# Nanobody substitutions against a bacterial PIN domain-containing protein

Target, a bacterial PIN domain-containing protein: MNHTPYPVVLDACVLYPSFLRDLLIRLGLTGLYQPKWSAIIENEWQRHLLANRTDLTEDQIQRTAMLMNKAVPDAMVTGFEPLIDSIDLPDVDDRHVAAAAVRSNAEIIVTFNLKDFLAPALDAFGIEALHPDDFG

Starting nanobody, numbered sequentially along the chain: QVQLQESGGGLVQPGGSLRLSCAASGDTSSLVIKGWYRQSPGKQRELVATISTSGVTYHVYSVKGRFTISRENAKNAWYLQMNSLKPEDTGVYYCHAGSGRMRESWGQGTQVTVSS

All structures are predicted, and each effect reflects a model's interface score rather than a measurement.

## Trial 1: G100->L

G100->L in CDR3 scores far below the starting design. The glycine backbone hydrogen-bonds to target N113, whereas the leucine variant cannot be placed with confidence. The loop may need glycine's small size or backbone freedom here.

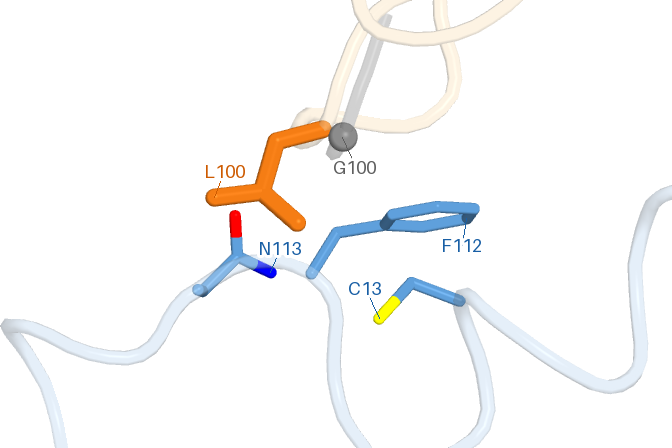
G100->L overlaid on the earlier pose near target C13, F112 and N113, with the old side chain gray, the new one orange and target residues blue. Here and below, any dashes link polar atoms that lie close in one sampled model; some don't hold up in repeat predictions, and the text doesn't count them.

## Trial 2: T53->S and S54->R

With T53->S and S54->R in CDR2, the nanobody outperforms the start in silico and becomes the current lead. Position 53 remains peripheral, grazing target H131. Position 54 trades a hydrogen bond to target D133 for a salt bridge to D134 and contact with H131. A long, positive side chain plausibly suits this acidic patch, though neither substitution is tested alone.

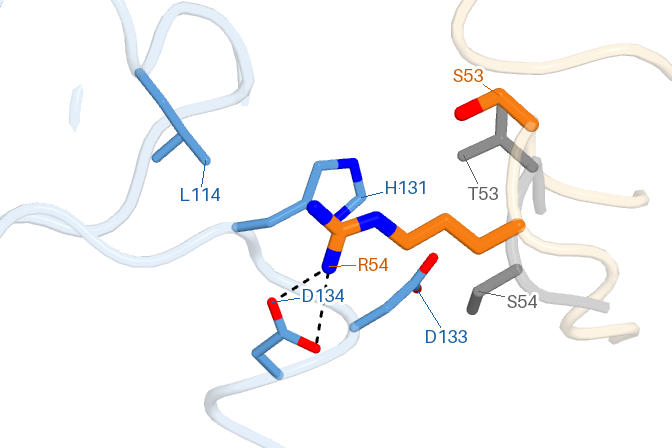
T53->S and S54->R beside target H131, D133 and D134.

## Trial 3: R54->H and E104->S

R54->H in CDR2 with E104->S in CDR3 is much less likely to bind, by the model, and yields no reliable pose. Shorter, mostly neutral histidine is a poor stand-in for arginine's bridge to target D134, while serine shortens a side chain that hydrogen-bonds to target Y16. Either could be responsible.

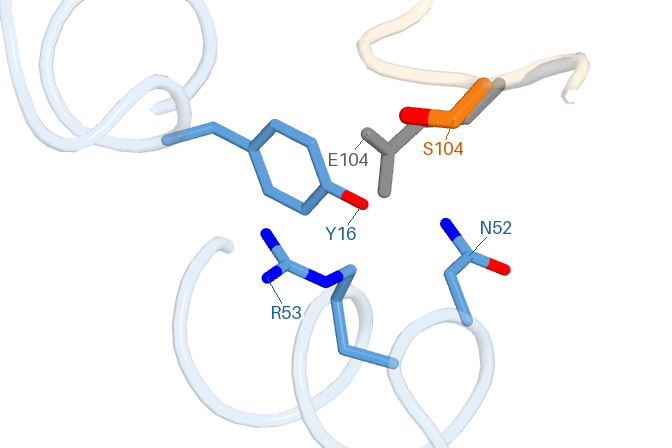
E104->S overlaid on the earlier pose near target Y16, N52 and R53.

## Trial 4: V56->D

V56->D in CDR2 is far inferior by the score. Valine rests against target D133, so aspartate would bring like charges together. That repulsion may explain why the model finds no convincing complex.

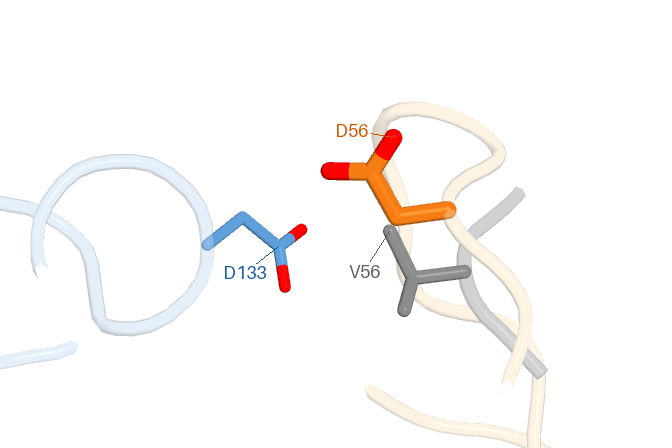
V56->D next to target D133.

## Trial 5: S99->T

S99->T in CDR3 scores about level with the current lead and is not kept. Neither residue makes lasting contact with the target, so the added methyl group seems to matter little.

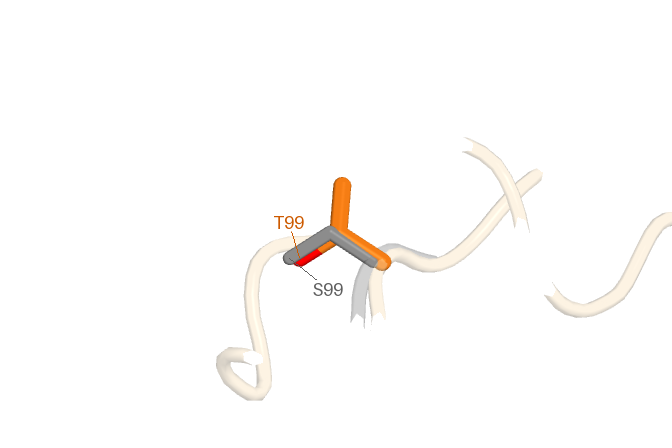
S99->T, with no target residue near enough to be drawn.

## Trial 6: T50->M and R101->L

Combining T50->M in CDR2 with R101->L in CDR3 gives a design expected to be a much weaker binder, with an uncertain pose. Methionine lengthens a side chain already touching target F19, and leucine removes the charge that pairs with target D116. Their effects cannot be separated.

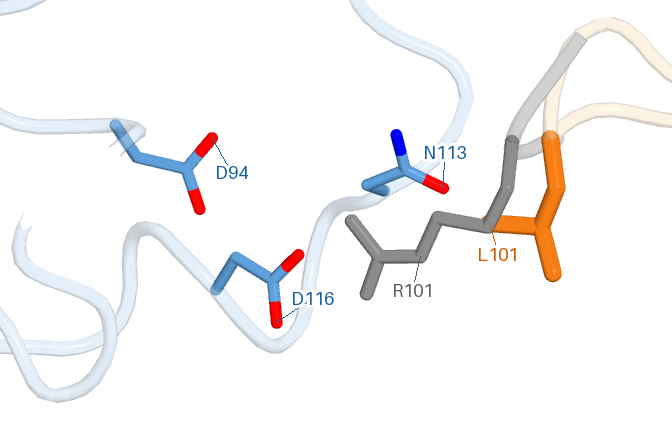
R101->L near target D94, N113 and D116.

## Trial 7: S53->L, R54->L and R101->N

S53->L, R54->L and R101->N together underperform badly in silico, leaving no trustworthy pose. The arginines that bridge to target D134 and D116 are both gone, and leucines now occupy a polar region by target H131. Lost charge pairing is a plausible cause.

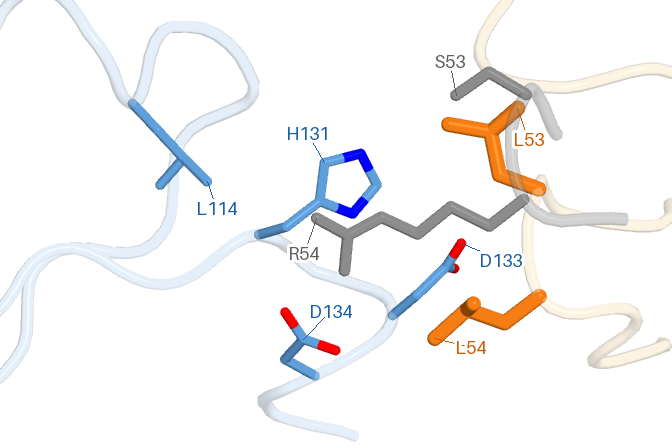
S53->L and R54->L near target H131, D133 and D134.

## Trial 8: S52->E and R54->N

The CDR2 pair S52->E and R54->N scores far below the current lead, and its placement is unresolved. S52 hydrogen-bonds to target D133, which would probably repel glutamate, and neutral asparagine cannot form a salt bridge with target D134.

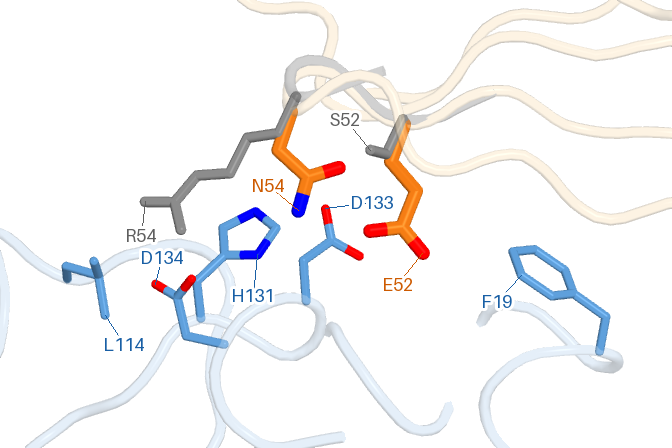
S52->E and R54->N overlaid on the earlier pose near target H131, D133 and D134.

## Trial 9: R101->K and E104->S

R101->K with E104->S, both in CDR3, is greatly inferior by the score. Lysine leaves target N113 but pairs with D91 and D94 as well as D116. Serine still hydrogen-bonds to target Y16 and now touches N52. Binder Q44, R45 and W106 gain hydrogen bonds to target D55, R53 and N52, respectively, while binder I33 loses target F112. This suggests a shifted pose, and the new bonds do not explain the drop.

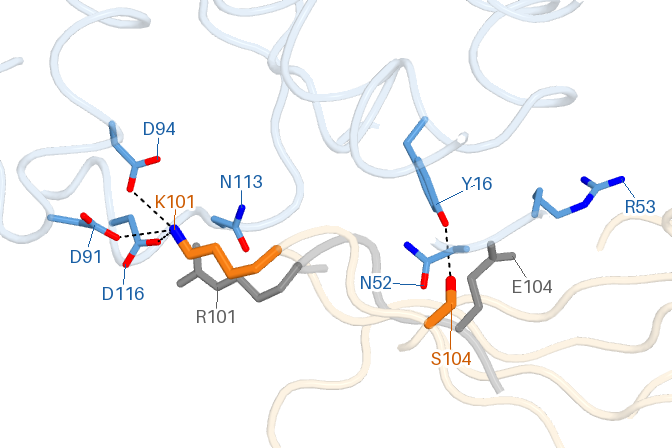
R101->K and E104->S with target Y16, N52, D91, D94 and D116.

## Trial 10: V32->F

V32->F in CDR1 makes the nanobody far less likely to bind, by the model. Valine sits against target F112, but phenylalanine gives no dependable pose, perhaps because a second ring does not fit.

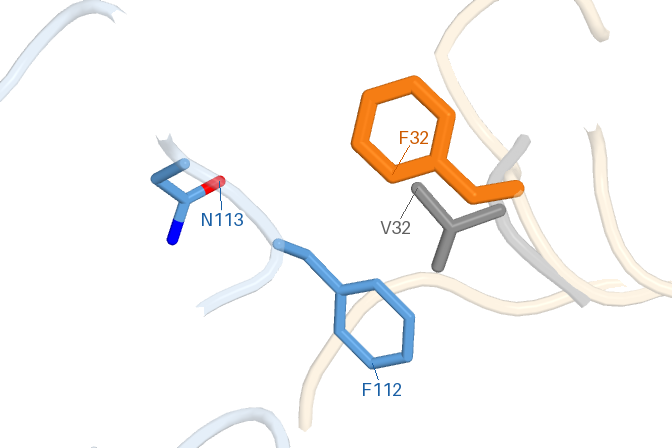
V32->F overlaid on the earlier pose near target F112 and N113.

## Trial 11: R101->K

R101->K alone roughly matches the current lead in silico and is not adopted. Lysine loses contact with target N113 but keeps the D116 salt bridge, suggesting that positive charge is what counts. The drop in trial 9 therefore points to E104->S, alone or in combination with lysine.

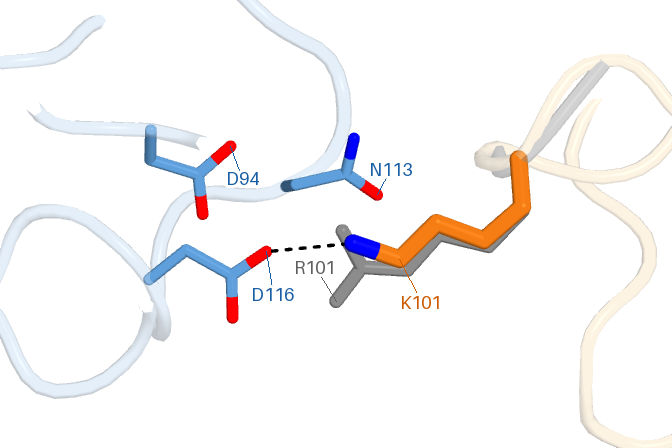
R101->K near target D94, N113 and D116.

## Trial 12: T50->S and E104->F

T50->S in CDR2 with E104->F in CDR3 is expected to be a far weaker binder, and the model cannot settle on a complex. Serine has less surface to offer target F19, and phenylalanine cannot keep the side-chain hydrogen bond to target Y16. Either loss could contribute.

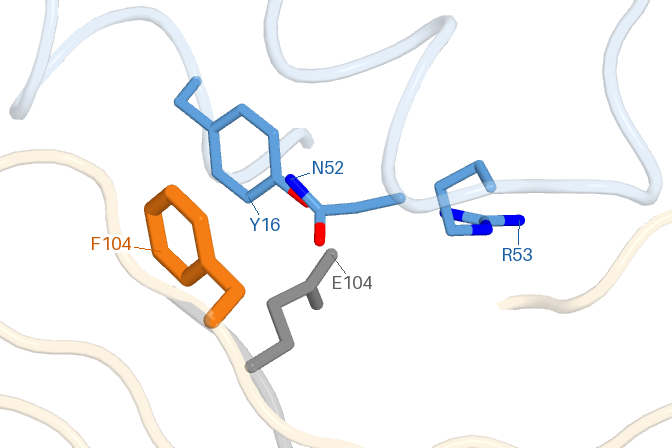
E104->F near target Y16, N52 and R53.

## Trial 13: I33->V, S53->G and R101->S

I33->V, S53->G and R101->S, one in each CDR, score far below the current lead, with no credible pose. Valine trims a side chain touching target P17, F19 and F112, glycine may loosen CDR2 near target H131, and serine gives up the bridge to target D116. No single cause is isolated.

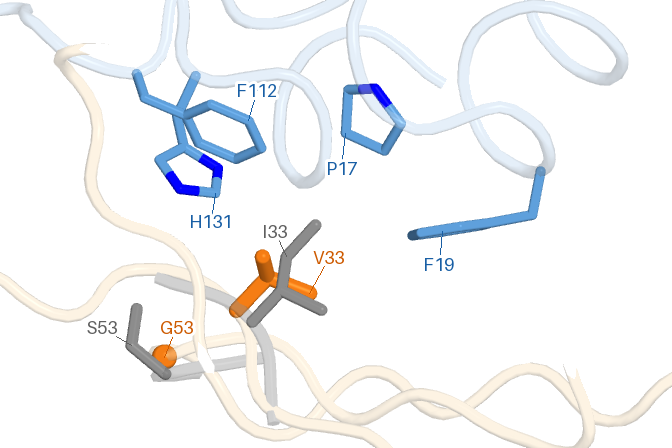
I33->V and S53->G with target P17, F19, F112 and H131.

## Trial 14: I33->L

I33->L in CDR1 is superior by the score and becomes the current lead. Leucine touches the same target residues, P17, F19 and F112, so the contacts alone do not explain the gain. Its different branching may fit this hydrophobic patch better.

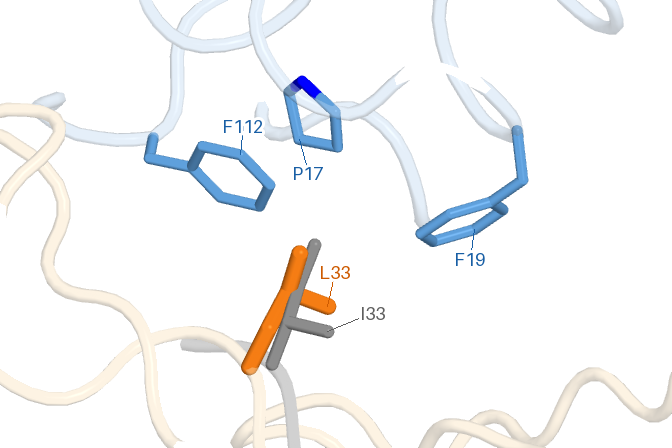
I33->L against target P17, F19 and F112.

## Trial 15: G100->F

G100->F in CDR3 underperforms by a wide margin in silico. The ring lies against target F112 and N113, but the backbone hydrogen bond to N113 disappears. Together with the leucine result, this suggests that bulk here disturbs the loop's fit.

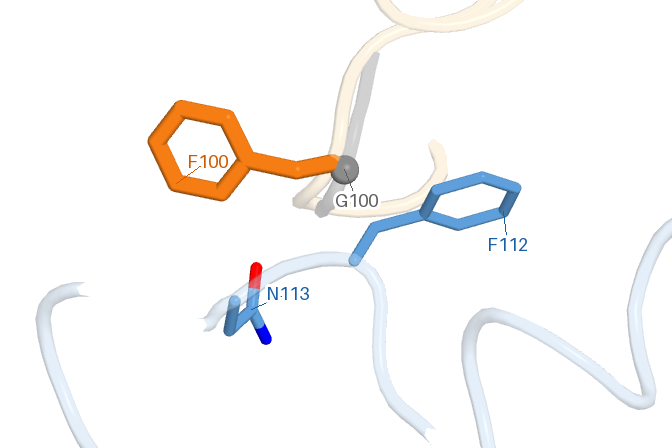
G100->F beside target F112 and N113.

## Trial 16: R54->N, V56->H and R101->Y

With R54->N, V56->H and R101->Y, the design is much less likely to bind, by the model. Asparagine only brushes target H131 and D133, losing the D134 bridge, while histidine keeps valine's contact with D133. R101 pairs with target D91, D94 and D116 in the current lead, but tyrosine just rests on N113. Losing both positive charges probably matters.

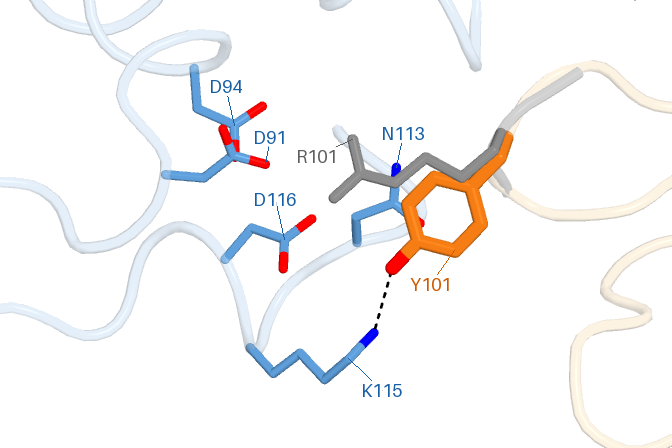
R101->Y near target D91, D94, N113 and D116.

## Trial 17: T50->W

T50->W in CDR2 is markedly inferior by the score. Tryptophan reaches target P17 as well as F19, but binder L33 loses its contact with F19. The large ring appears to crowd out a useful neighbor.

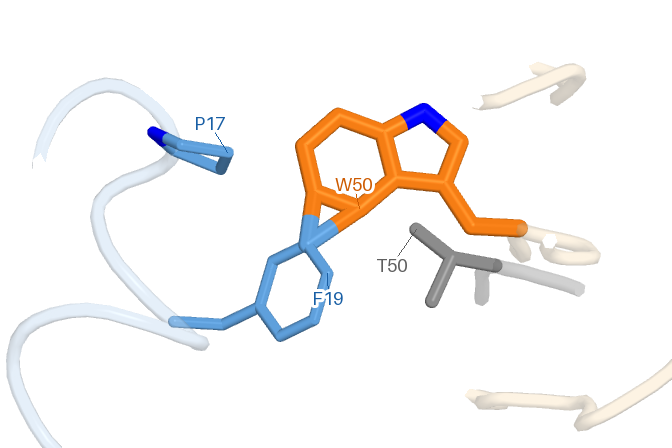
T50->W against target P17 and F19.

## Trial 18: S30->G, G55->D and G98->L

S30->G, G55->D and G98->L, one in each CDR, score above the current lead and are all kept. Binder positions 30 and 55 have no persistent target contact before or after. Position 98 goes from no steady contact to lying against target Y16 and P17. Added hydrophobic packing is a plausible source of the gain, though it is not tested separately.

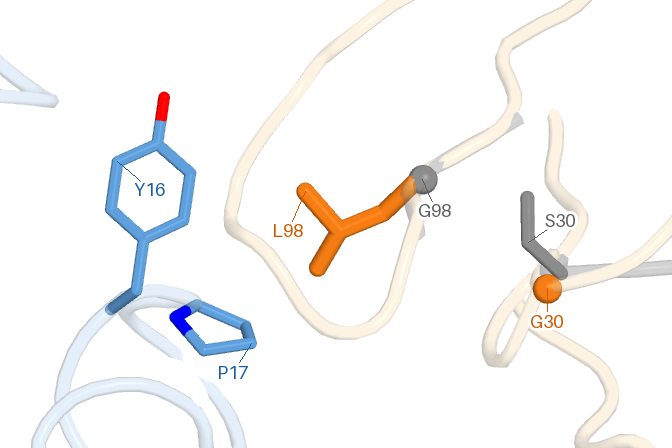
S30->G and G98->L, with target Y16 and P17.

## The final design

The best design overall carries S30->G, I33->L, T53->S, S54->R, G55->D and G98->L. It scores far above the start, and its predicted interface is confident.

Final sequence: QVQLQESGGGLVQPGGSLRLSCAASGDTSGLVLKGWYRQSPGKQRELVATISSRDVTYHVYSVKGRFTISRENAKNAWYLQMNSLKPEDTGVYYCHALSGRMRESWGQGTQVTVSS

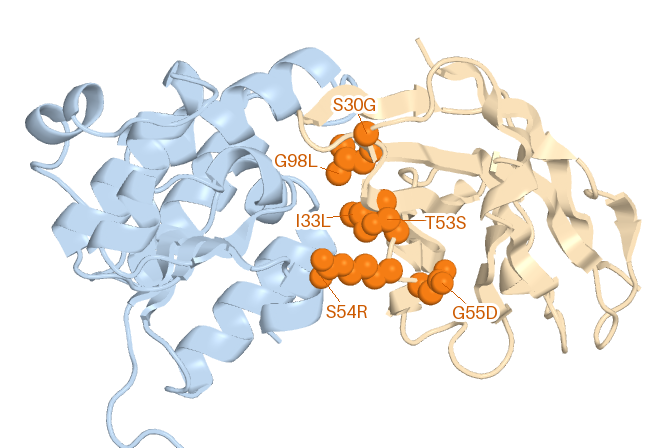
The final complex, with the target pale blue, the binder pale orange and the side chains that differ from the start as orange spheres.

## What the predictions favor

The target's Y16, P17, F19 and F112 form a surface that appears to suit moderately sized hydrophobic side chains. The final binder supplies V32, L33 and L98, with L47, T50 and Y58 around target F19. Binder M102 nestles among target A12, C13, Y16, E44, W45 and H48, and its backbone hydrogen-bonds to N52. It looks central, but like L47 and Y58 it is never varied.

At the acidic patches, the predictions favor positive charge: binder R54 for target D134, and R101 for target D91, D94 and D116, with lysine tolerated at 101. They also favor keeping the hydrogen bonds from binder G100 to target N113, S52 to target D133 and E104 to target Y16, although the evidence for S52 and E104 comes only from combined substitutions.

The predictions argue against large aromatics at binder positions 32 and 50, bulk at 100, acidic side chains facing target D133, and neutral replacements at 54 or 101, the last likewise tested only in combinations.